# Substitutions in a minibinder against a glyoxylase-like hydrolase

The target is a glyoxylase-like metal-dependent hydrolase (beta-lactamase superfamily II) from Actinomycetota.

Target sequence, possibly a single domain: MRQLAEGVFQLLGRPPHFMNAYLVDDVLVDAGTPAAGRRIVAQLRGRELAAHVVTHAHPDHFGSSHVVCEEFGIPLWAGADDAAAIETATPVPAAGWLPGLLAKGKMPPPHPVARRLVEGDQVGSFVVLDVPGHSPGHIALWRESDRTLLCGDVFFRLPKVSAPWNFLTFDVVRNHQAMRRLAALRPALVLFGHGKPLRDPDHLARVAAALPTPAGAE

Starting binder sequence: MKLKGMTKKGVTEVFAKTMGEKQGPAGEKAAYLFFKSFFDDFDDDVFEKDYDDVERFYKAFDKAIS

Co-folded model of the target and the binder:
């Protein structure tokens, strides 16, 4: 694992910085695809873990959640409005045709969600932000003391920092609102679901400023 | 562009090339890795059986990165 901030580690991936998982104090954040399970378990072996949290209910973020939770005997936590999709291993809403296509692929194993996270809840030294848009129950993790943000897929970095692609997104307008909210934090460190760490406190604001104007806000 | 009759790798390379034309070699690499991972969850015959859905997916992607 690579340390990025106090108590914050990025798990090594193949390739690096692509399907990111993080250790935040004693909590695993995200679990990649099903193929990542053994690599995640190997890096965490011998550590005392309190919980596993997922930023949202997409197969590339909870793909190994069942395997990891079973291996370490730890609970799974998720945003309240994404919890049912994880428990039933069903696609969250997106573009009308996309859930039908995803259902033809393999979904990750289902797993019970022991805690449905809401705005202001604590995950280690981080505060949960409820940032719906990319998925109905998408969460971010924020630590004010060093201004560290785990934004999940509210932003992509593939390789440019951008909105997640619209066809993968439950509600594009709400995700733009989430992007503006997170950009206003001026984070010193941004950790993405996909992409390299960002250490420019104004970069998210520049990306958010280029978003379409909300309807009725002229 | 036609996706029917391509392998999963061939379709992945089409997505990657499209991103590369708009965002250069780093974009091409990122898209290749993303869509390789995305299509790994599907059976090998997805492009034969569900061609229209995959073509719709490509068109949506191309529009999103334009």
């Amino acid at each position: 694992m690579r340390q990025l901030a106090e108590g914050v580690f990025q798990l090594l991936g193949r390739p690096p910085h692509f399907m990111n998982a993080y250790l935040v104090d004693d909590v695993l954040v995200d679990a990649g695809t099903p193929a990542a399970g053994r690599r995640i378990v190997a890096q965490l072996r011998g550590r005392e873990l309190a919980a596993h949290v997922v930023t949202h209910a997409h197969p590339d973020h909870f793909g190994s959640s069942h395997v990891v939770c079973e291996e370490f005997g730890i609970p799974l936590w998720a945003g309240a409005d994404d919890a049912a999709a994880i428990e039933t291993a069903t696609p969250v809403p997106a573009a009308g045709w996309l859930p039908g296509l995803l259902a033809k692929g393999k979904m990750p194993p289902p797993h019970p969600v022991a805690r449905r996270l809401v705005e202001g809840d604590q995950v280690g030294s981080f505060v949960v932000l409820d940032v719906p848009g990319h998925s109905p129950g998408h969460i971010a993790l924020w630590r004010e003391s060093d201004r560290t943000l785990l934004c999940g897929d509210v932003f992509f970095r593939l390789p440019k920092v951008s909105a997640p692609w619209n066809f993968l997104t439950f509600d594009v307008v709400r995700n733009h609102q989430a992007m503006r909210r997170l950009a206003a934090l001026r984070p010193a460190l941004v950790l993405f679901g996909h992409g390299k760490p960002l250490r420019d406190p104004d970069h998210l604001a520049r990306v958010a400023a280029a978003l379409p104007t909300p309807a009725g806000a002229e | 562009m036609k996706l029917k009759g391509m392998t999963k790798k061939g379709v992945t390379e089409v997505f990657a090339k499209t991103m590369g034309e708009k965002q250069g070699p780093a974009g091409e690499k990122a898209a290749y890795l993303f869509f390789k991972s995305f299509f790994d969850d599907f059976d090998d015959d997805v492009f034969e059986k569900d061609y229209d859905d995959v073509e719709r997916f490509y068109k949506a992607f191309d529009k999103a990165i334009s």

All structures and binding outcomes here are computed predictions, not laboratory measurements.

## Helix 2 beside target Phe18 and Leu158

Trial 1 puts methionine in place of binder Ala30, which rests against target Leu158. Were the binder to adopt it, predicted binding would be about the same. Met30 also reaches target Phe18, apparently to little effect, and the starting design remains the current lead.

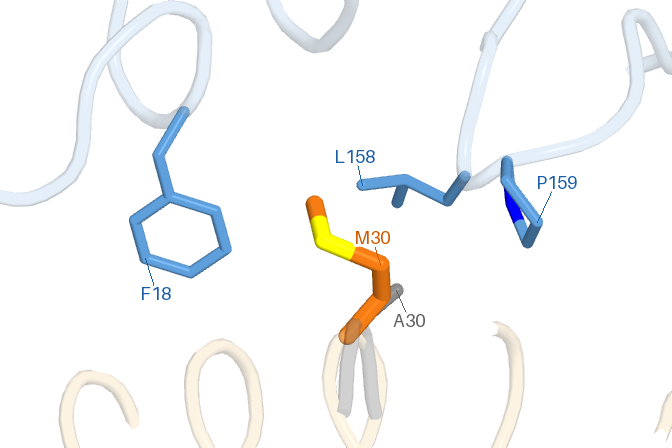
Methionine in place of Ala30, with the old side chain gray, the new one orange, and target Phe18, Leu158 and Pro159 blue. Only one of the repeated predictions is pictured each time, with dashes for its possible hydrogen bonds; some don't hold up in repeat predictions, and the text doesn't count them.

Trial 2 combines phenylalanine in place of Ala30 with aspartate in place of Pro25, which has no stable target contact. The predicted interface is about as good as the current lead's. Asp25 also lacks a partner, while Phe30 trades target Leu158 for Phe18, perhaps an even exchange of hydrophobic contacts.

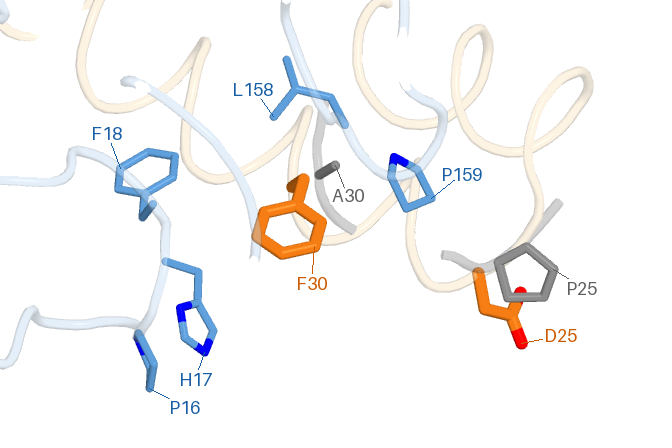
Phenylalanine in place of Ala30 and aspartate in place of Pro25, with target Pro16, His17, Phe18, Leu158 and Pro159.

## The cluster around target Trp165

Trial 3 puts tryptophan in place of Phe61, a helix 3 residue lying against target Trp165 and Phe167. In the model, this renders the binder far less sticky toward the target. No reliable bound arrangement emerges, possibly because the larger ring does not fit.

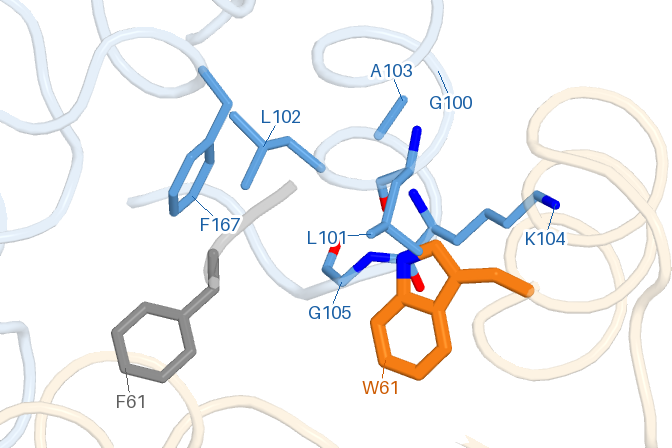
Tryptophan in place of Phe61, overlaid on the current lead's pose, with target Leu101, Leu102, Lys104 and Phe167.

Trial 4 places methionine at the site of binder Phe35, which meets target Trp165 from helix 2. With this substitution, the expected result is a loss of binding. The binder's placement becomes uncertain; a flexible chain may support the tryptophan less well than a flat ring.

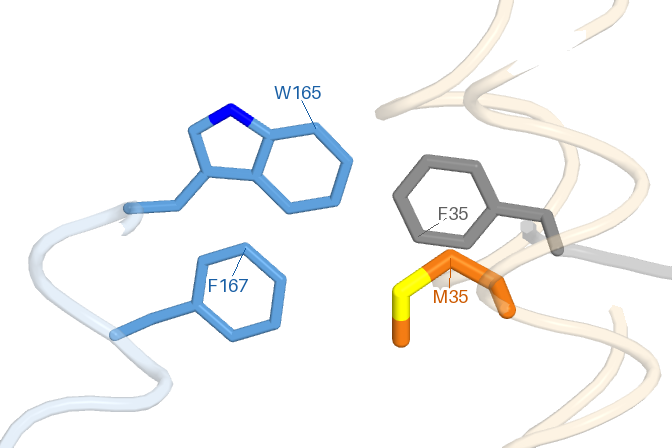
Methionine in place of Phe35, with target Trp165 and Phe167.

Trial 5 introduces threonine in place of Phe34, which touches target Phe18, Leu158, Trp165 and Leu168, and leucine in place of Ala64, which touches target Trp165 and Phe167. The predicted interface is far worse than the current lead's. No dependable pose is found. Losing the well-connected ring is a plausible cause, but the two substitutions are not separated.

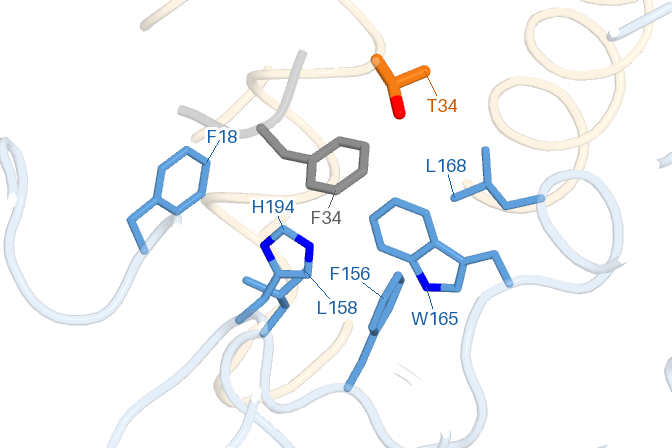
Threonine in place of Phe34, overlaid on the current lead's pose, with target Phe18, Leu158, Trp165 and Leu168.

Trial 6 alters helix 3, with leucine in place of Arg56 and tryptophan in place of Ile65. The original residues contact target Trp97 and Trp165, respectively. Together, the substitutions make the modelled binder much less sticky. Its docking is unresolved, and either crowding at position 65 or loss of the arginine could be responsible.

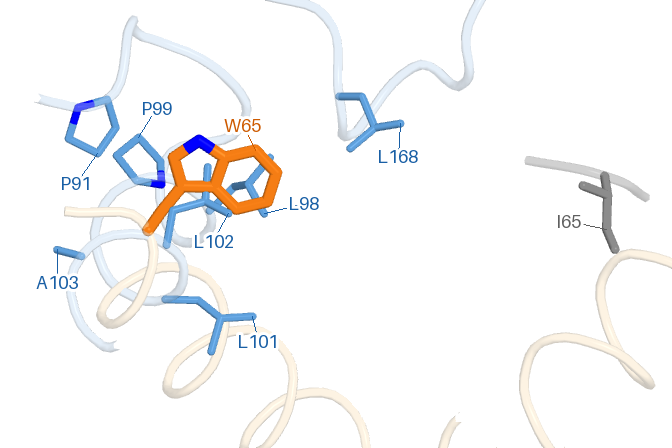
Tryptophan in place of Ile65, overlaid on the current lead's pose, with target Leu98, Leu101, Leu102 and Leu168.

## The edges near target Lys160 and Lys104

Trial 7 puts lysine in place of Gln23, a helix 1 residue that grazes target Leu158, Pro159 and Lys160. Were the binder to take it on, essentially no change in binding would be expected. Lys23 makes no lasting contact, suggesting that this position contributes little.

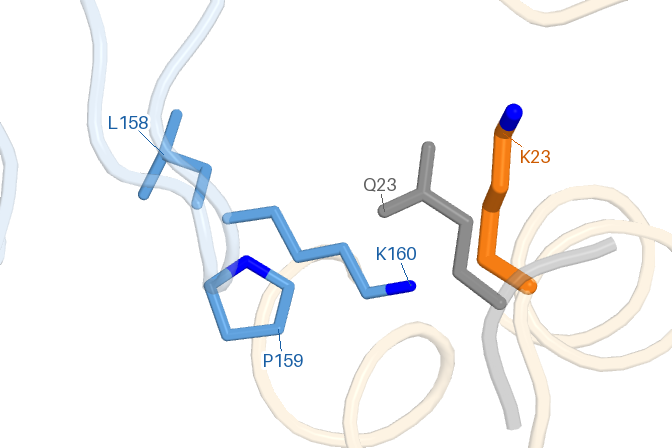
Lysine in place of Gln23, with target Leu158, Pro159 and Lys160.

Trial 8 pairs glutamate in place of Lys9, which has no steady target partner, with tyrosine in place of Phe42, a loop residue touching target Leu101, Leu102, Lys104 and Gly105. The computed interface roughly equals the current lead's. Glu9 stays unengaged. Tyr42 hydrogen-bonds to the backbone of target Leu101 but leaves Leu102, changes that may cancel.

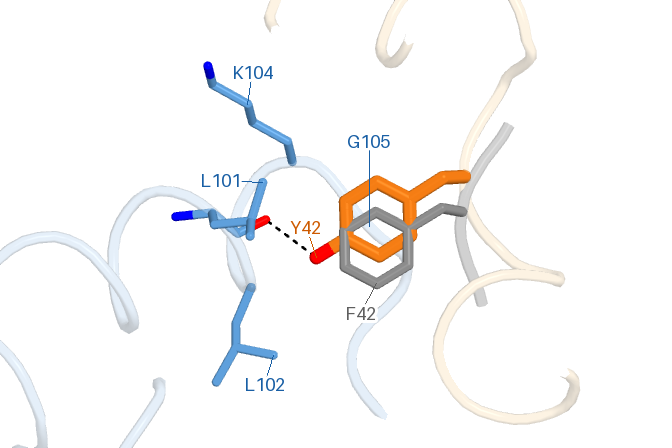
Tyrosine in place of Phe42, with target Leu101, Leu102, Lys104 and Gly105.

Trial 9 puts serine in place of Asp50, which forms a salt bridge from helix 3 to target Lys104. This leaves the binder about as sticky as before in the prediction. Ser50 only brushes target Leu101 and Lys104, while binder Phe38 gains contact with Leu101. Either the salt bridge is worth little or the new packing may offset its loss.

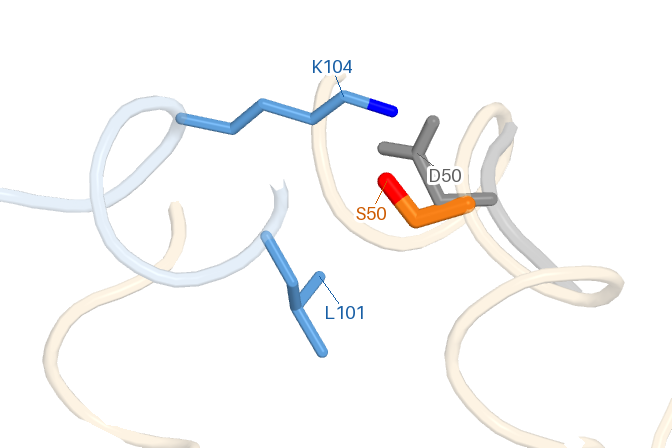
Serine in place of Asp50, with target Leu101 and Lys104.

## Contacts around target Phe167 and Lys106

Trial 10 puts histidine in place of Phe57, which sits on helix 3 against target Trp97, Leu101 and Phe167. Adopting it would bring a predicted loss of binding. No trustworthy pose results, perhaps because a polar ring is poorly suited to these hydrophobic neighbors.

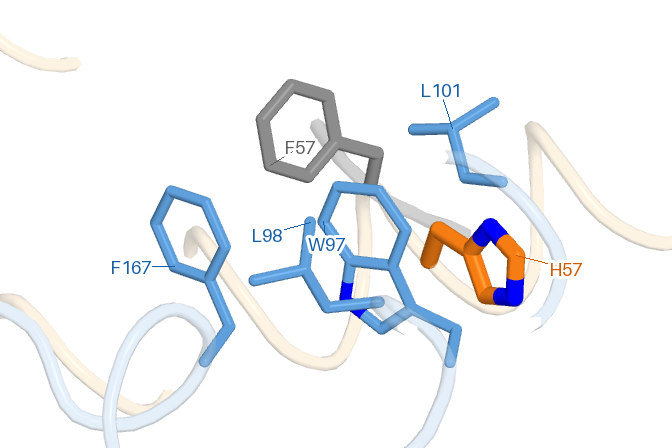
Histidine in place of Phe57, with target Trp97, Leu98, Leu101 and Phe167.

Trial 11 combines isoleucine in place of Ala30, next to target Leu158, with methionine in place of Phe61, next to target Trp165 and Phe167. The modelled interface is worse than the current lead's, and its geometry is uncertain. Position 30 tolerates other large residues, so suspicion falls on the missing ring, although branched isoleucine could also contribute.

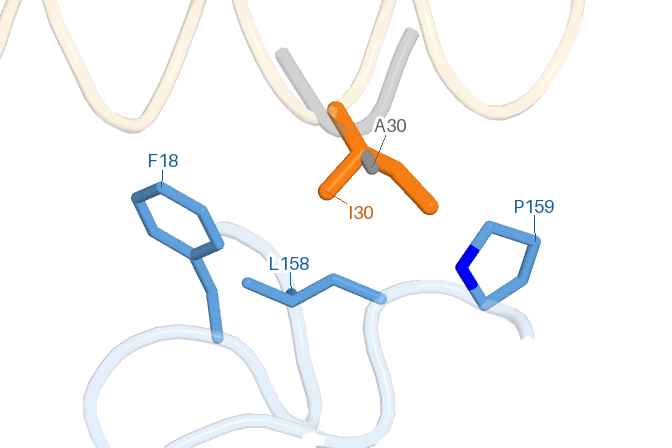
Isoleucine in place of Ala30, with target Phe18, Leu158 and Pro159.

Trial 12 introduces phenylalanine in place of Asp41, whose backbone hydrogen-bonds to that of target Lys106, and aspartate in place of Ala64, beside target Trp165 and Phe167. The pair renders the binder stickier in the model, and this variant becomes the current lead.

Phe41 keeps the backbone bond and adds packing against target Pro34 and Pro59. Asp64 lies against target Trp165 and Asn166, hydrogen-bonding to the Asn166 side chain and the backbones of Asn166 and Phe167. Binder Phe42 loses contact with target Lys104. Both the added packing and the hydrogen bonds may help, but neither substitution can be credited alone.

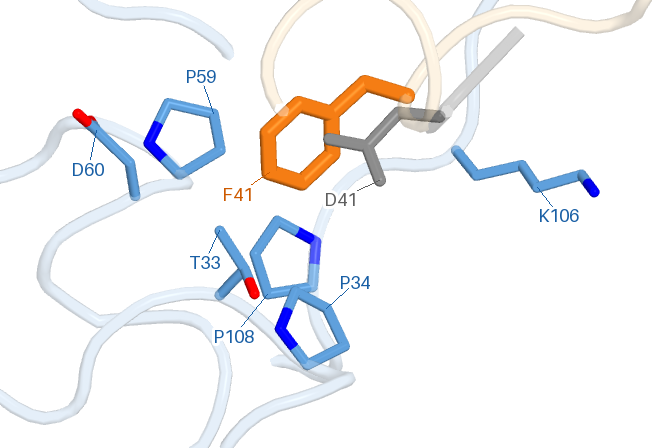
Phenylalanine in place of Asp41, with target Thr33, Pro34, Pro59 and Lys106.

## Helix 2 along the target's Phe156–Lys160 loop

Trial 13 puts glutamate in place of Phe34, which now contacts target Phe18, Phe156, Leu158, Trp165 and Leu168. Were the binder to carry it, a large loss of binding would be expected. The complex cannot be modelled reliably, probably reflecting the cost of replacing a ring with a charge in a hydrophobic pocket.

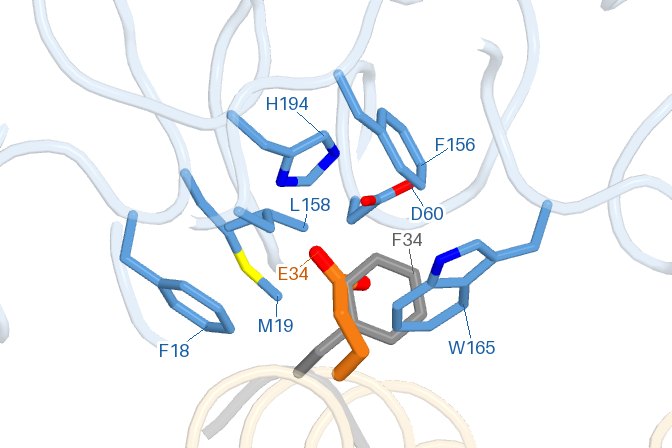
Glutamate in place of Phe34, with target Phe18, Phe156, Leu158 and Trp165.

Trial 14 puts glutamate in place of Gly27, which lightly touches target Pro159. The predicted interface is poorer than the current lead's. Glu27 presses against that proline and the binder sits differently, suggesting that the previous pose lacks room for this side chain.

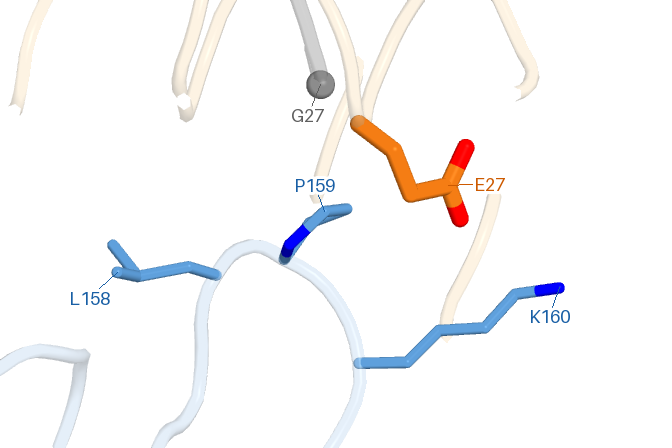
Glutamate in place of Gly27, with target Leu158, Pro159 and Lys160.

## Helix 3 along target Trp97 to Lys104

Trial 15 puts asparagine in place of Asp50, still salt-bridged to target Lys104. The substitution is predicted to make the binder stickier, and it is carried forward. Asn50 hydrogen-bonds to that lysine and contacts target Leu101. Binder Asp40 gains a backbone hydrogen bond to target Lys106, and binder Phe41 exchanges target Pro34 for Leu102 and Gly105. Since serine makes little difference in the starting design, the amide's reach and hydrogen bonding may matter more than charge removal alone.

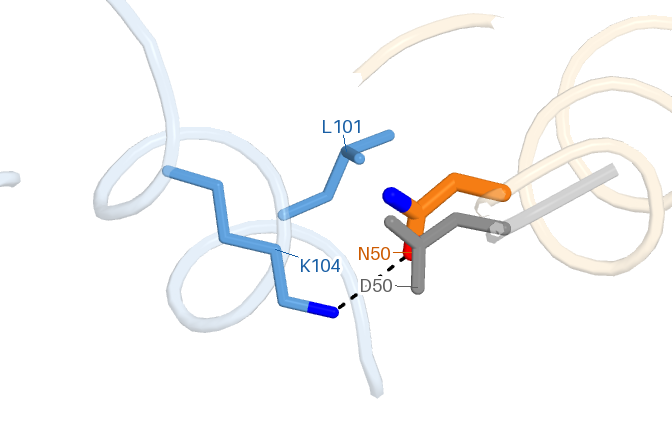
Asparagine in place of Asp50, with target Leu101 and Lys104.

Trial 16 puts valine in place of Phe57, which at this stage touches target Trp97 and Phe167. The expected result is a large improvement in binding, and the variant becomes the current lead. Val57 has the same two partners, so the contacts do not explain the gain. A compact nonpolar group may fit more comfortably than either phenylalanine or polar histidine.

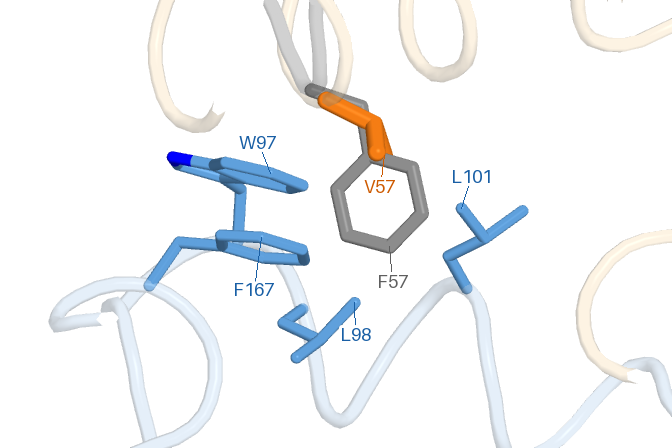
Valine in place of Phe57, with target Trp97, Leu98, Leu101 and Phe167.

## The flanks at target Pro15 and Asn166

Trial 17 puts phenylalanine in place of Leu33, a helix 2 residue resting on target Pro15 and Phe18. The predicted interface is about level with that of the current lead, which is retained. Phe33 keeps both contacts, suggesting that either hydrophobic side chain serves.

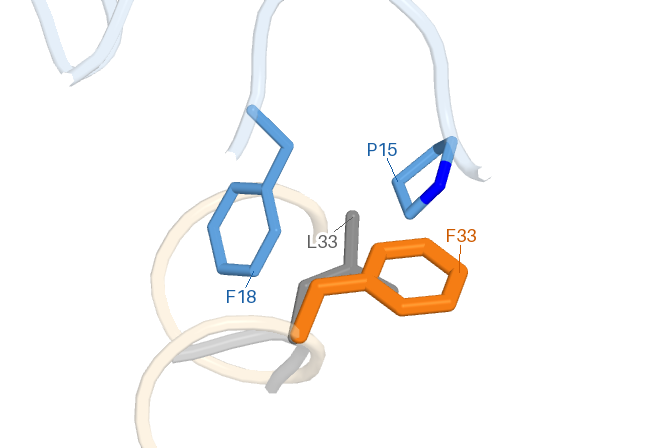
Phenylalanine in place of Leu33, with target Pro15 and Phe18.

Trial 18 puts glycine in place of Asp64, which touches target Trp165 and hydrogen-bonds to Asn166 and Phe167. This renders the modelled binder less sticky, and aspartate stays. Gly64 holds no stable contact, and binder Ile65 loses target Trp165, although binder Phe38 gains target Phe167. The aspartate's hydrogen bonds probably matter, though glycine may also loosen the helix end.

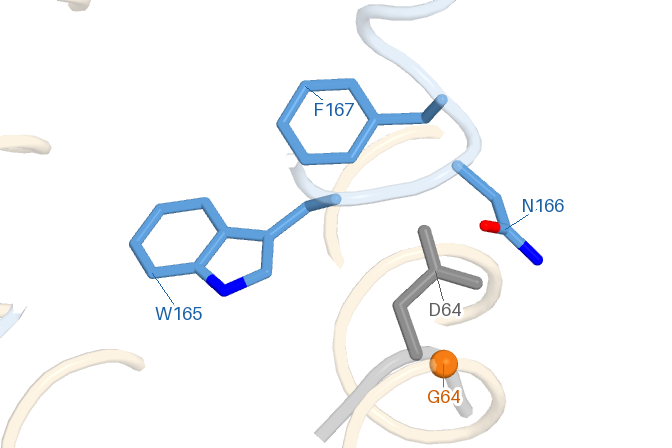
Glycine in place of Asp64, with target Trp165, Asn166 and Phe167.

## The whole interface

The best design comes from trial 16. It carries Phe41, Asn50, Val57 and Asp64, has a confidently modelled interface, and is predicted to bind far better than the start.

Final binder sequence: MKLKGMTKKGVTEVFAKTMGEKQGPAGEKAAYLFFKSFFDFFDDDVFEKNYDDVERVYKAFDKDIS

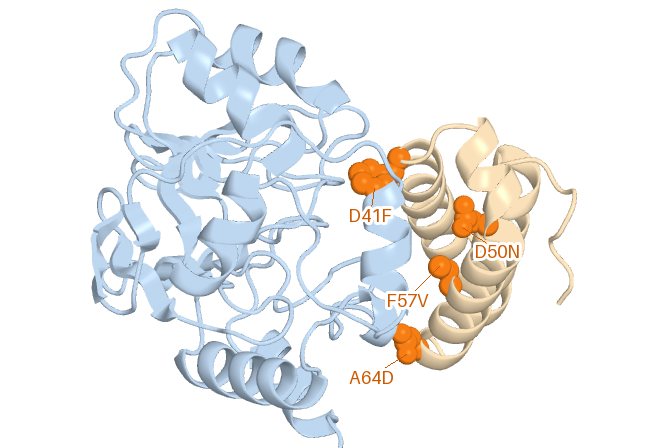
The final complex, with the target pale blue, the binder pale orange, and side chains that differ from the start as orange spheres.

The predictions favor a hydrophobic core, with binder Phe34, Phe35 and Phe61 around target Trp165 and a compact valine at position 57 against target Trp97 and Phe167. Around it, they favor asparagine at 50 beside target Lys104, together with the jointly introduced phenylalanine at 41, near target Pro59, and aspartate at 64, bonding to target Asn166 and Phe167. Binder positions 23, 30, 33 and 42 accept some variation without predicted gain.

The predictions argue against charge at 34, methionine at 35, histidine at 57, tryptophan at 61, glycine at 64, and glutamate in place of the small Gly27.